Interviewer: The target is a STAS/SEC14 domain-containing protein from Chloroflexota, possibly just one domain of it: MEYSIAPSDDGKYIILKVVGQFGRQQALQYHLEAHRMGRQMGIDRFLLDFSEGRNTDTVLRHYTFVSQDMRHPEINLDARIAMLVNPYDHSHDFIEAMLKHEGVDVALFYDVQAAVAFLNKA

The starting binder is a 123-residue nanobody: QVQLVESGGGLVQAGGSLRLSCTASGRNLDEYAIAWFRQAPGKERDRVSAIDWEIGYTWYHDSVKGRFTISRDNAKNTVYLQMNSLKPEDTAVYYCAATSDFFNSDPRAVDYWGQGTQVTVSS

A model of the two together, with the target as the first chain:
Amino acid sequence: MEYSIAPSDDGKYIILKVVGQFGRQQALQYHLEAHRMGRQMGIDRFLLDFSEGRNTDTVLRHYTFVSQDMRHPEINLDARIAMLVNPYDHSHDFIEAMLKHEGVDVALFYDVQAAVAFLNKA
Amino acid sequence: QVQLVESGGGLVQAGGSLRLSCTASGRNLDEYAIAWFRQAPGKERDRVSAIDWEIGYTWYHDSVKGRFTISRDNAKNTVYLQMNSLKPEDTAVYYCAATSDFFNSDPRAVDYWGQGTQVTVSS
């Protein structure tokens, strides 16, 4: 598993990109790192690019991640979040639904241009 | 080391119903989700529905949501697909599949396939 976290070229959003297989523990780590960078730089918009990543955890571990780990105080639930995913990966439906229930401004995309347009809305 | 046997296919008029069954045998059955895929002539295999082994979480492709229901009977190691309000476009060979990656609908991620059962919906 490899990942990178950096601000966009125009500084308007944080880009997290994950490549390869990952699990719950690794996911919490890179989410915390991304949100810390956002806080340090005053950025509250995130592009989460999972299009080349695979979370091979069970359904129960996915549920636990969203219901427990995403409540970590360093996670910015007031952020705008675009998730870029592989069309075969249906774990995003589960995660999106739970985050929207918590009031997070989140949406799923298969196309990077659409994801960036969502993040750039006023 | 998982074997899957489908049954319940056949010919039905549009608007009708069928129930497919998939009986699993072998070792470590509790490590696999069971899914239904279908393949129409000239098309690729597409995932229709799946049910997780751990908590029974279900997934449905948008084209069948509200019409199809997946369920399981652990005592019989059998998974059912209840297909209601059938349309001619549901005509396909339906395959039972076992996978350890419930959220991944790519047929290349399937560990074991059944032999398939034909469903034909006449207009």

How does it sit?

Designer: Every structure and change in binding here is computed rather than measured. Numbering is sequential along each chain, not an antibody scheme.

The binder's CDR2 loop gathers around a helix on the target. Its D52, I55 and Y57 rest against target V59, while W53 and E54 meet target T58. From CDR3, F102 also covers V59, F103 lies between that helix and the target loop carrying H90, and S105 and D106 reach target Y88.

Interviewer: Binder D106 leans on that Y88. I only have budget for variants that improve binding. Does D106->E qualify?

Designer: It doesn't; predicted binding goes down. The longer glutamate still meets Y88, and binder D101 gains a salt bridge with target R54, so the contacts don't explain the loss. The starting design remains our template, the best design so far.

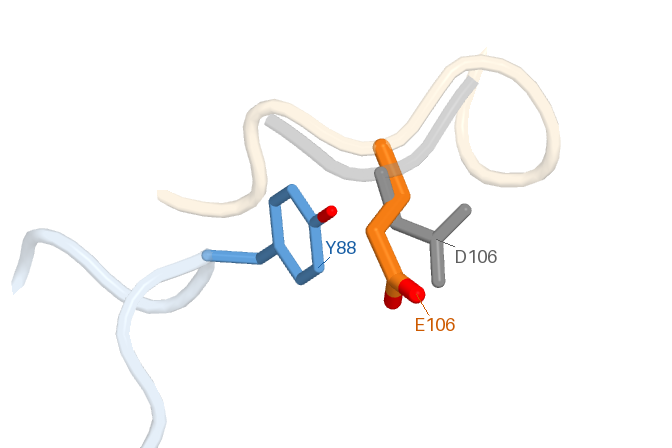
D106->E beside target Y88, with the old side chain gray, the new one orange and target residues blue. Only one of the repeated predictions is pictured each time, with dashes for its possible hydrogen bonds; the description keeps to bonds found in a majority of the models.

Interviewer: Binder W59 touches target H90, and S105 hydrogen-bonds to H90 and the target's Y88 backbone. Would W59->F with S105->G make the binder better?

Designer: Probably not; it looks far worse, with no reliable bound arrangement. Glycine removes the hydrogen-bonding hydroxyl and may loosen the loop, though the smaller ring at 59 could also be responsible.

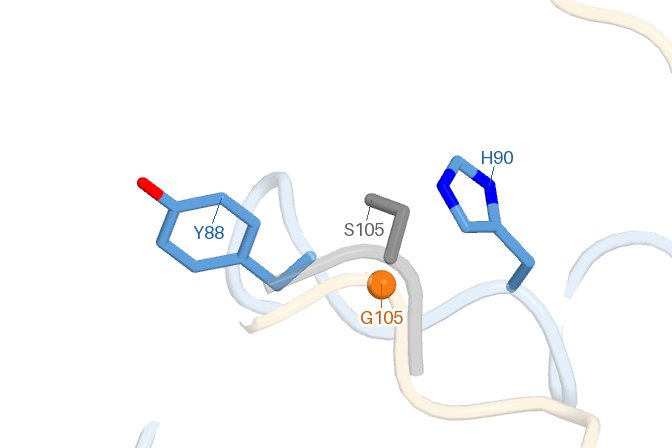
S105->G with target Y88 and H90.

Interviewer: Binder F103 nestles among target V59, H62, H90, S91 and F94, and its backbone hydrogen-bonds to that of H90. Predict the consequence of F103->H for target engagement.

Designer: Probably much weaker engagement. The binder can no longer be placed with confidence. Histidine is smaller and more polar, and in this template it may not make up for the lost hydrophobic packing.

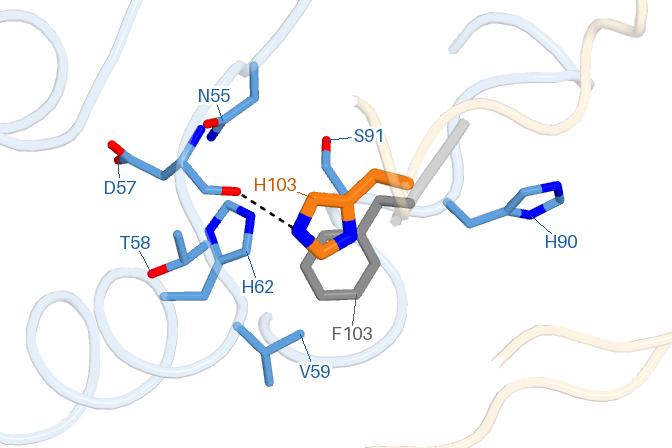
F103->H among target D57, V59, H62, H90 and S91.

Interviewer: Now D52->E, S105->D, D106->G and P107->V. Binder D52 contacts target V59, S105 bonds to target Y88 and H90, D106 rests on Y88, and P107 grazes it. How does this variant stack up against the template?

Designer: Far behind it in predicted binding, without a dependable pose. Rewriting consecutive CDR3 residues may distort the stretch facing Y88, but no single mutation can be blamed.

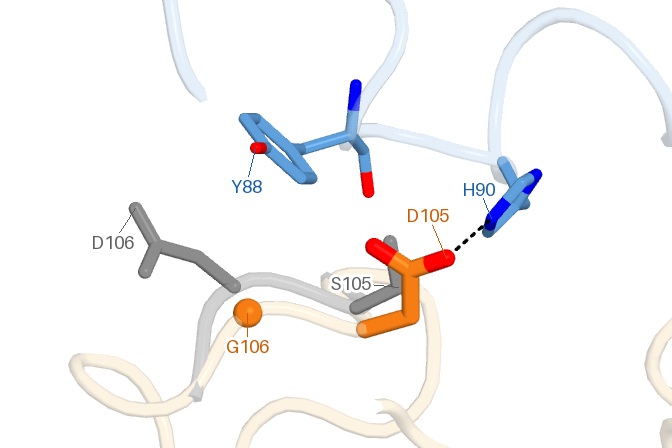
S105->D and D106->G with target Y88 and H90.

Interviewer: Binder D52 and I55 touch target V59, E54 meets target T58 and L60, and S105 holds the target's Y88 and H90. Is a variant with D52->E, E54->Q, I55->V and S105->T worth pursuing?

Designer: No, it is predicted to bind far worse, and its placement is uncertain. Each mutation is conservative, but small shifts in length, charge and branching may add up in a close fit.

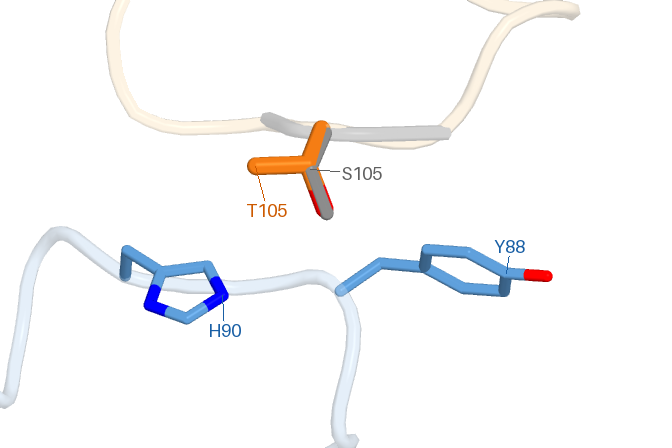
S105->T with target Y88 and H90.

Interviewer: Back to binder F103, between the target's V59 helix and H90 loop. Does F103->I earn a place in my budget?

Designer: It doesn't; predicted binding drops sharply, and no convincing complex emerges. Hydrophobicity alone seems insufficient here, perhaps because branched isoleucine fits poorly where a flat ring sits.

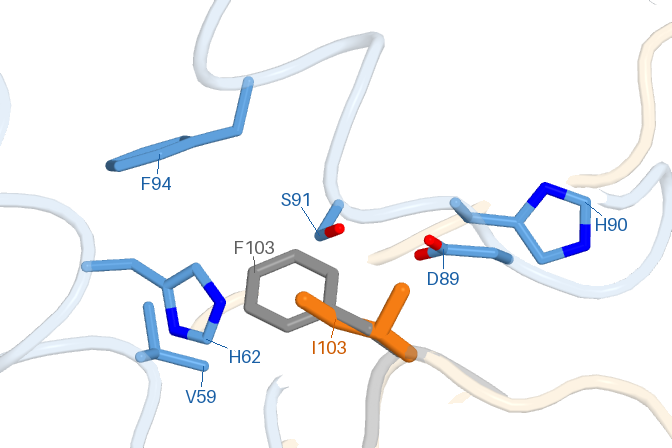
F103->I overlaid on the template's pose, with target V59, H62, H90, S91 and F94.

Interviewer: Binder E54 hydrogen-bonds to target T58 and lies against target L60. Would E54->N improve things?

Designer: Probably not; it looks worse. N54 makes no lasting contact with the target, possibly because asparagine is too short to reach.

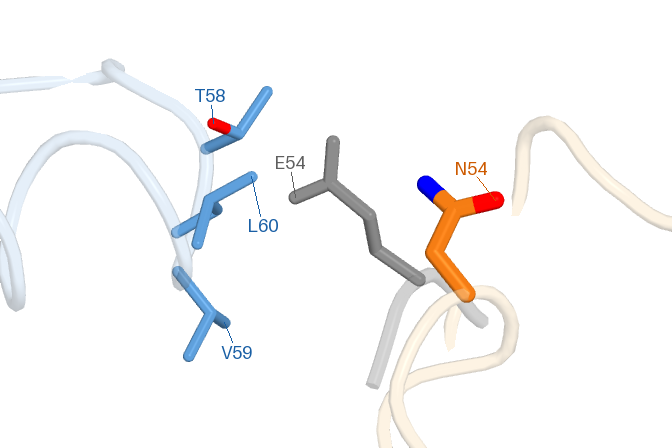
E54->N near target T58, V59 and L60.

Interviewer: Binder N104 only brushes target R54 and Y88. What do you predict for engagement with N104->Y?

Designer: Probably stronger engagement. Y104 settles against target R54, Y88 and D89, and binder D101 now touches R54 and forms a salt bridge with it. The broad ring likely fills space that asparagine leaves open between the target's loops. This variant becomes the template.

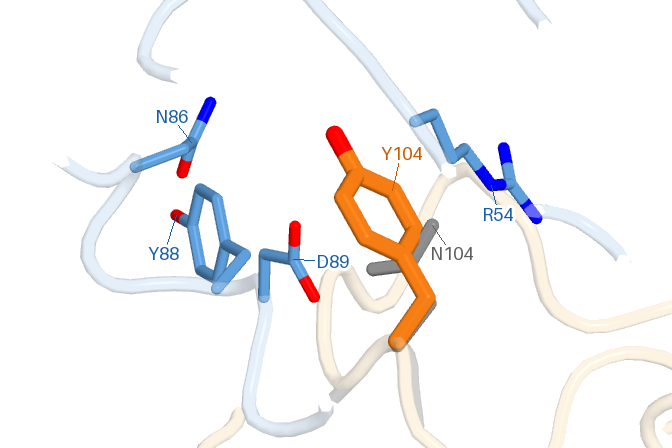
N104->Y with target R54, Y88 and D89.

Interviewer: In that template, D52 and F102 touch target V59, E54 touches target L60, and D101 pairs with target R54. How does the combination of D52->E, E54->L, D101->V and F102->Y compare?

Designer: It is predicted to fall far behind, with no trustworthy pose. Valine cannot keep the salt bridge, and tyrosine adds a polar group near V59. Either could matter, as could the CDR2 mutations.

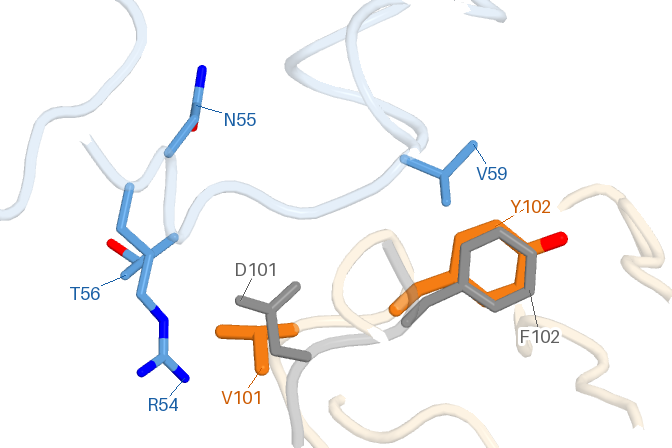
D101->V and F102->Y near target R54 and V59.

Interviewer: Take F102->Y, Y104->W, S105->Y and R108->L. Binder F102 covers target V59, Y104 spans target R54, Y88 and D89, S105 bonds to target Y88 and H90, and R108 skims Y88. Is this worth pursuing?

Designer: No, expected binding is much worse, and the binder finds no clear position. Enlarging several neighboring side chains may overcrowd CDR3.

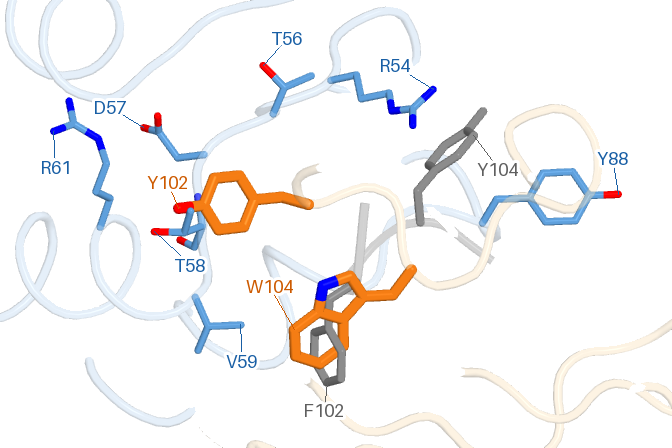
Y104->W and F102->Y overlaid on the template's pose, with target R54, V59 and Y88.

Interviewer: Binder E54 rests on target L60, while Y104, S105 and D106 line the target's Y88 loop. Do E54->D, Y104->R, S105->H and D106->E together qualify for the budget?

Designer: They don't; modelled binding falls steeply, leaving no reliable contacts to read. Arginine at 104 might be repelled by target R54, and histidine may be too bulky at 105.

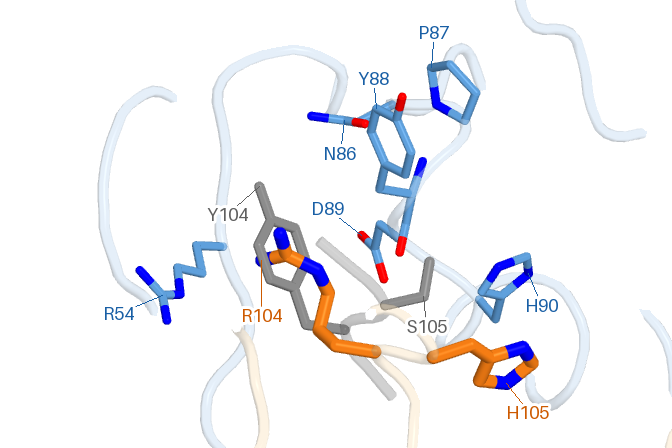
Y104->R and S105->H with target R54, Y88, D89 and H90.

Interviewer: Now E31->D, D101->E, F103->H and D106->E. Binder E31, in CDR1, has no steady contact. D101 pairs with target R54, F103 sits among target V59, H62, H90, S91 and F94, and D106 touches target Y88. Would these make the binder better?

Designer: Probably, yes, and this becomes the template. E101 keeps the salt bridge to target R54, and E106 forms its own while staying on Y88. H103 gives up packing against target H90 and F94, but keeps the other contacts, including the backbone bond, and hydrogen-bonds to the target's D57 backbone. Binder Y104 gains a hydrogen bond to the target's N55 backbone. D31 still has no steady contact, binder D52 eases off V59, and binder R108 brings a like charge near R54.

F103->H and D106->E each hurt alone in the starting design, so context seems to matter. Perhaps Y104 and the longer acids seat the loop where histidine can use its polarity, but no mutation can take the credit alone.

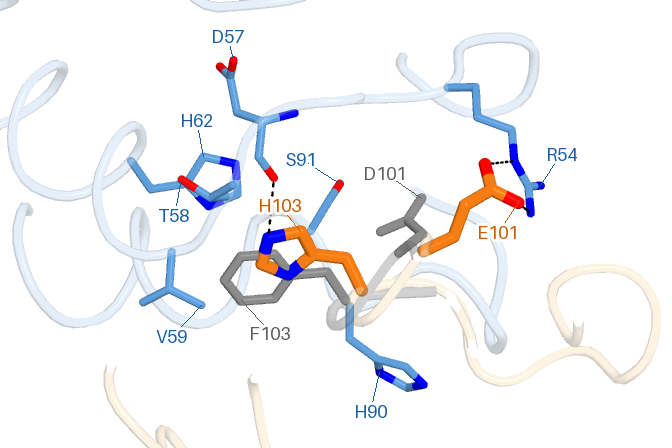
F103->H and D101->E with target R54, D57, V59, H62 and H90.

Interviewer: Binder Y57 lies against target V59 and F94, and S105 still bonds to target Y88 and H90. Predict the consequence of Y57->F with S105->Q.

Designer: Probably much weaker engagement, with no well-defined complex. Both mutations remove a hydroxyl, and glutamine may be too long to reproduce serine's close hydrogen bonding. Their effects can't be separated.

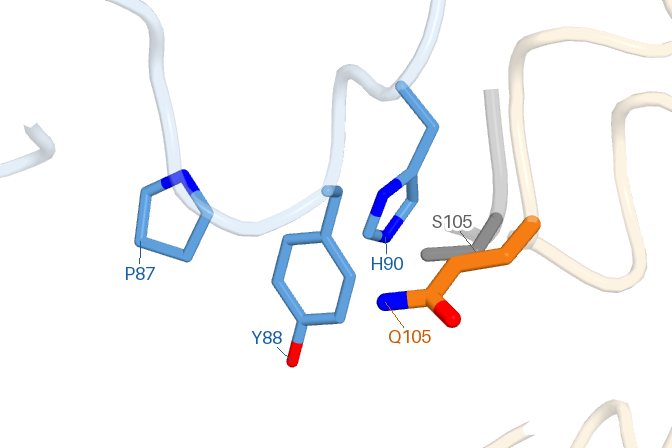
S105->Q with target P87, Y88 and H90.

Interviewer: Neither W53 nor S100 of the binder holds a steady target contact in this template. How does W53->E with S100->L stack up?

Designer: Ahead of the template in predicted binding, so both mutations carry forward. E53 only grazes target T58, and L100 has no steady contact, so the contacts don't explain the gain. An effect on loop shape is possible.

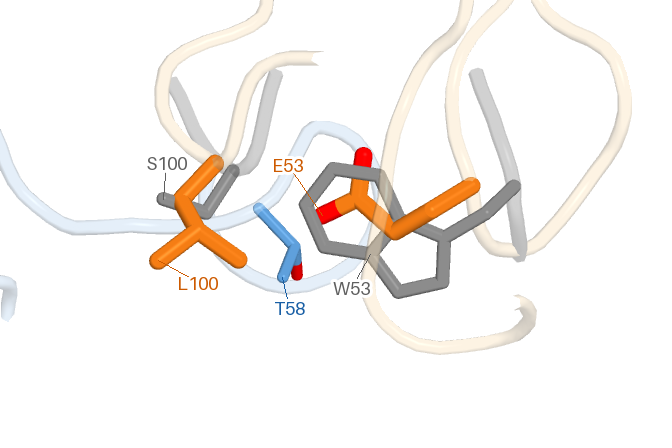
W53->E and S100->L with target T58.

Interviewer: Binder F102 covers target V59, Y104 and E106 both meet target R54 and Y88, and S105 bonds to target Y88 and H90. Is a variant with F102->S, Y104->R, S105->Q and E106->F worth pursuing?

Designer: No, it is computed to bind far worse, and its pose is unresolved. Likely costs include lost aromatic packing and, near R54, an acid removed and a positive charge added.

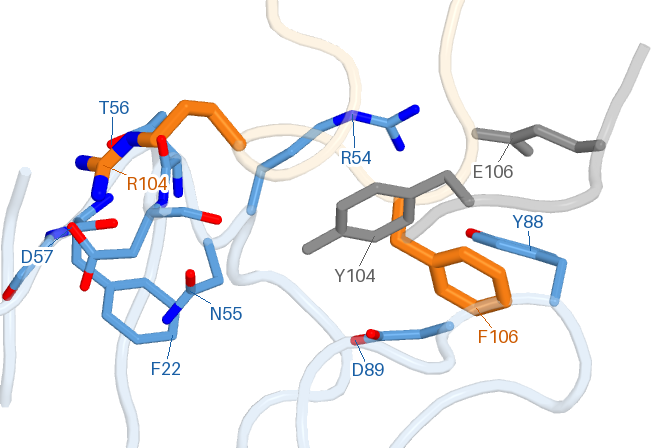
Y104->R and E106->F overlaid on the template's pose, with target R54, N55, Y88 and D89.

Interviewer: Binder Y57 and F102 press on target V59, D52 just brushes it, and S105 holds the target's H90 loop. Should my budget cover D52->E, Y57->F, F102->Y and S105->N?

Designer: No; predicted binding goes down heavily, with no credible placement. Even similar side chains may upset the fit around V59 or the hydrogen bonding to H90.

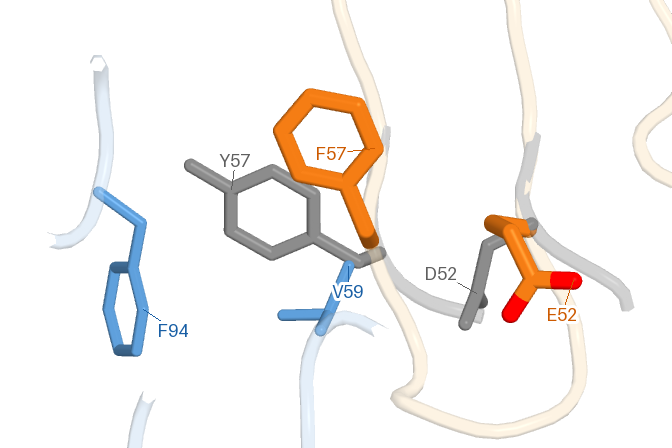
Y57->F and D52->E overlaid on the template's pose, with target V59 and F94.

Interviewer: Binder D52 and E53 lightly touch target V59 and T58, respectively. Y104 meets target R54, N55, Y88 and D89, and S105 bonds to target Y88 and H90. Would D52->Y, E53->V, Y104->D and S105->F help?

Designer: Probably not; the variant looks far worse and has no settled pose. Aspartate would replace a ring with a negative charge near target D89, while phenylalanine may crowd serine's site.

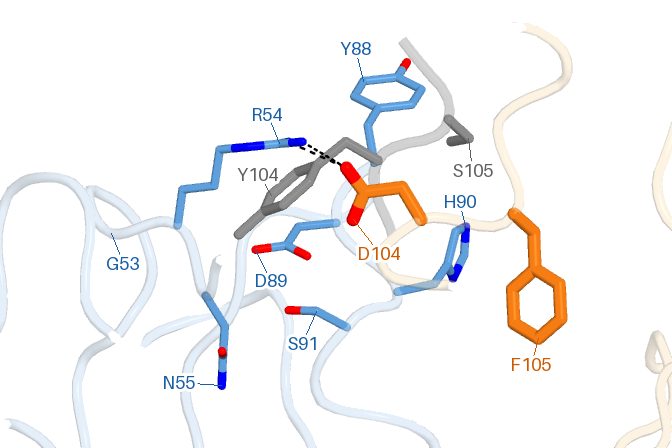
Y104->D and S105->F with target R54, N55, Y88, D89 and H90.

Interviewer: Binder I55 and Y57 cover target V59, E101 pairs with target R54, and H103 bonds to the backbones of target D57 and H90. What happens to engagement with I55->W, Y57->S, E101->D and H103->Y?

Designer: It probably weakens greatly, and no bound arrangement is dependable. Tyrosine may be too large at 103, and the CDR2 mutations may spoil the cover over V59. The template stays.

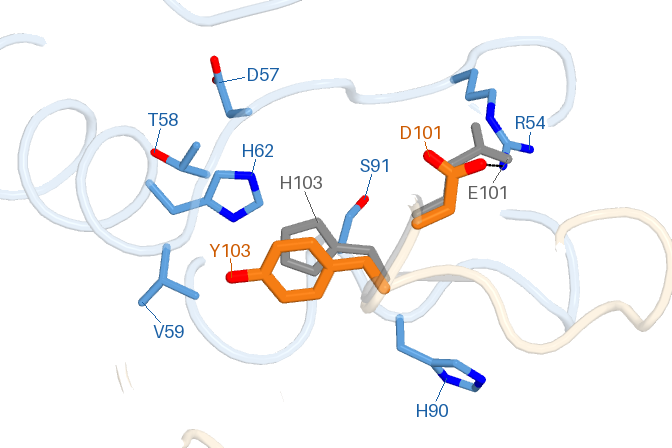
H103->Y and E101->D with target R54, D57, V59, H62 and H90.

Interviewer: Which design comes out best overall?

Designer: The one carrying E31->D, W53->E, S100->L, D101->E, F103->H, N104->Y and D106->E. It is predicted to bind far better than the start, with a confidently modelled interface. Its sequence is: QVQLVESGGGLVQAGGSLRLSCTASGRNLDDYAIAWFRQAPGKERDRVSAIDEEIGYTWYHDSVKGRFTISRDNAKNTVYLQMNSLKPEDTAVYYCAATLEFHYSEPRAVDYWGQGTQVTVSS

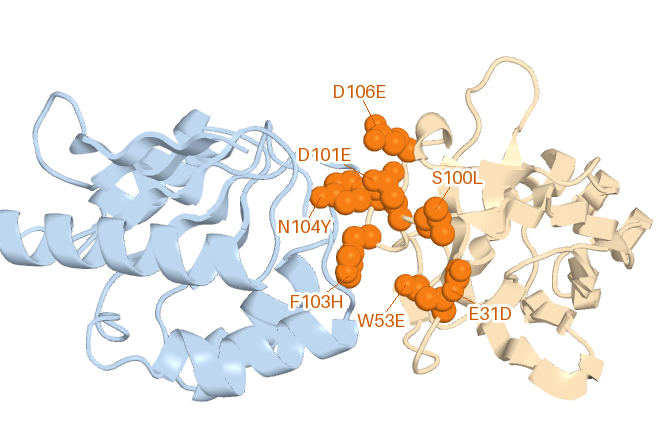
The final complex, with the target pale blue, the binder pale orange and side chains that differ from the start as orange spheres.

Interviewer: So what does this target want from a binder?

Designer: The predictions favor hydrophobic cover over target V59 from binder I55, Y57 and F102, with W59 against target H90 and a glutamate at binder position 54 reaching target T58 and L60.

In CDR3, they favor tyrosine at 104, spanning target R54, Y88 and D89, the only gain traced to a single mutation. Glutamates at 101 and 106 complement R54's positive charge. Position 103 seems to need a compact ring: phenylalanine in the starting context, or histidine alongside Y104 and those glutamates. Small, hydrogen-bonding S105 looks worth keeping, since every variant replacing it fares far worse, although none changes it alone.

They disfavor isoleucine at 103, asparagine at 54, and combinations that crowd CDR3 or put a charge at 104. They also argue against adopting H103 or E106 in isolation, because each appears to depend on its neighbors.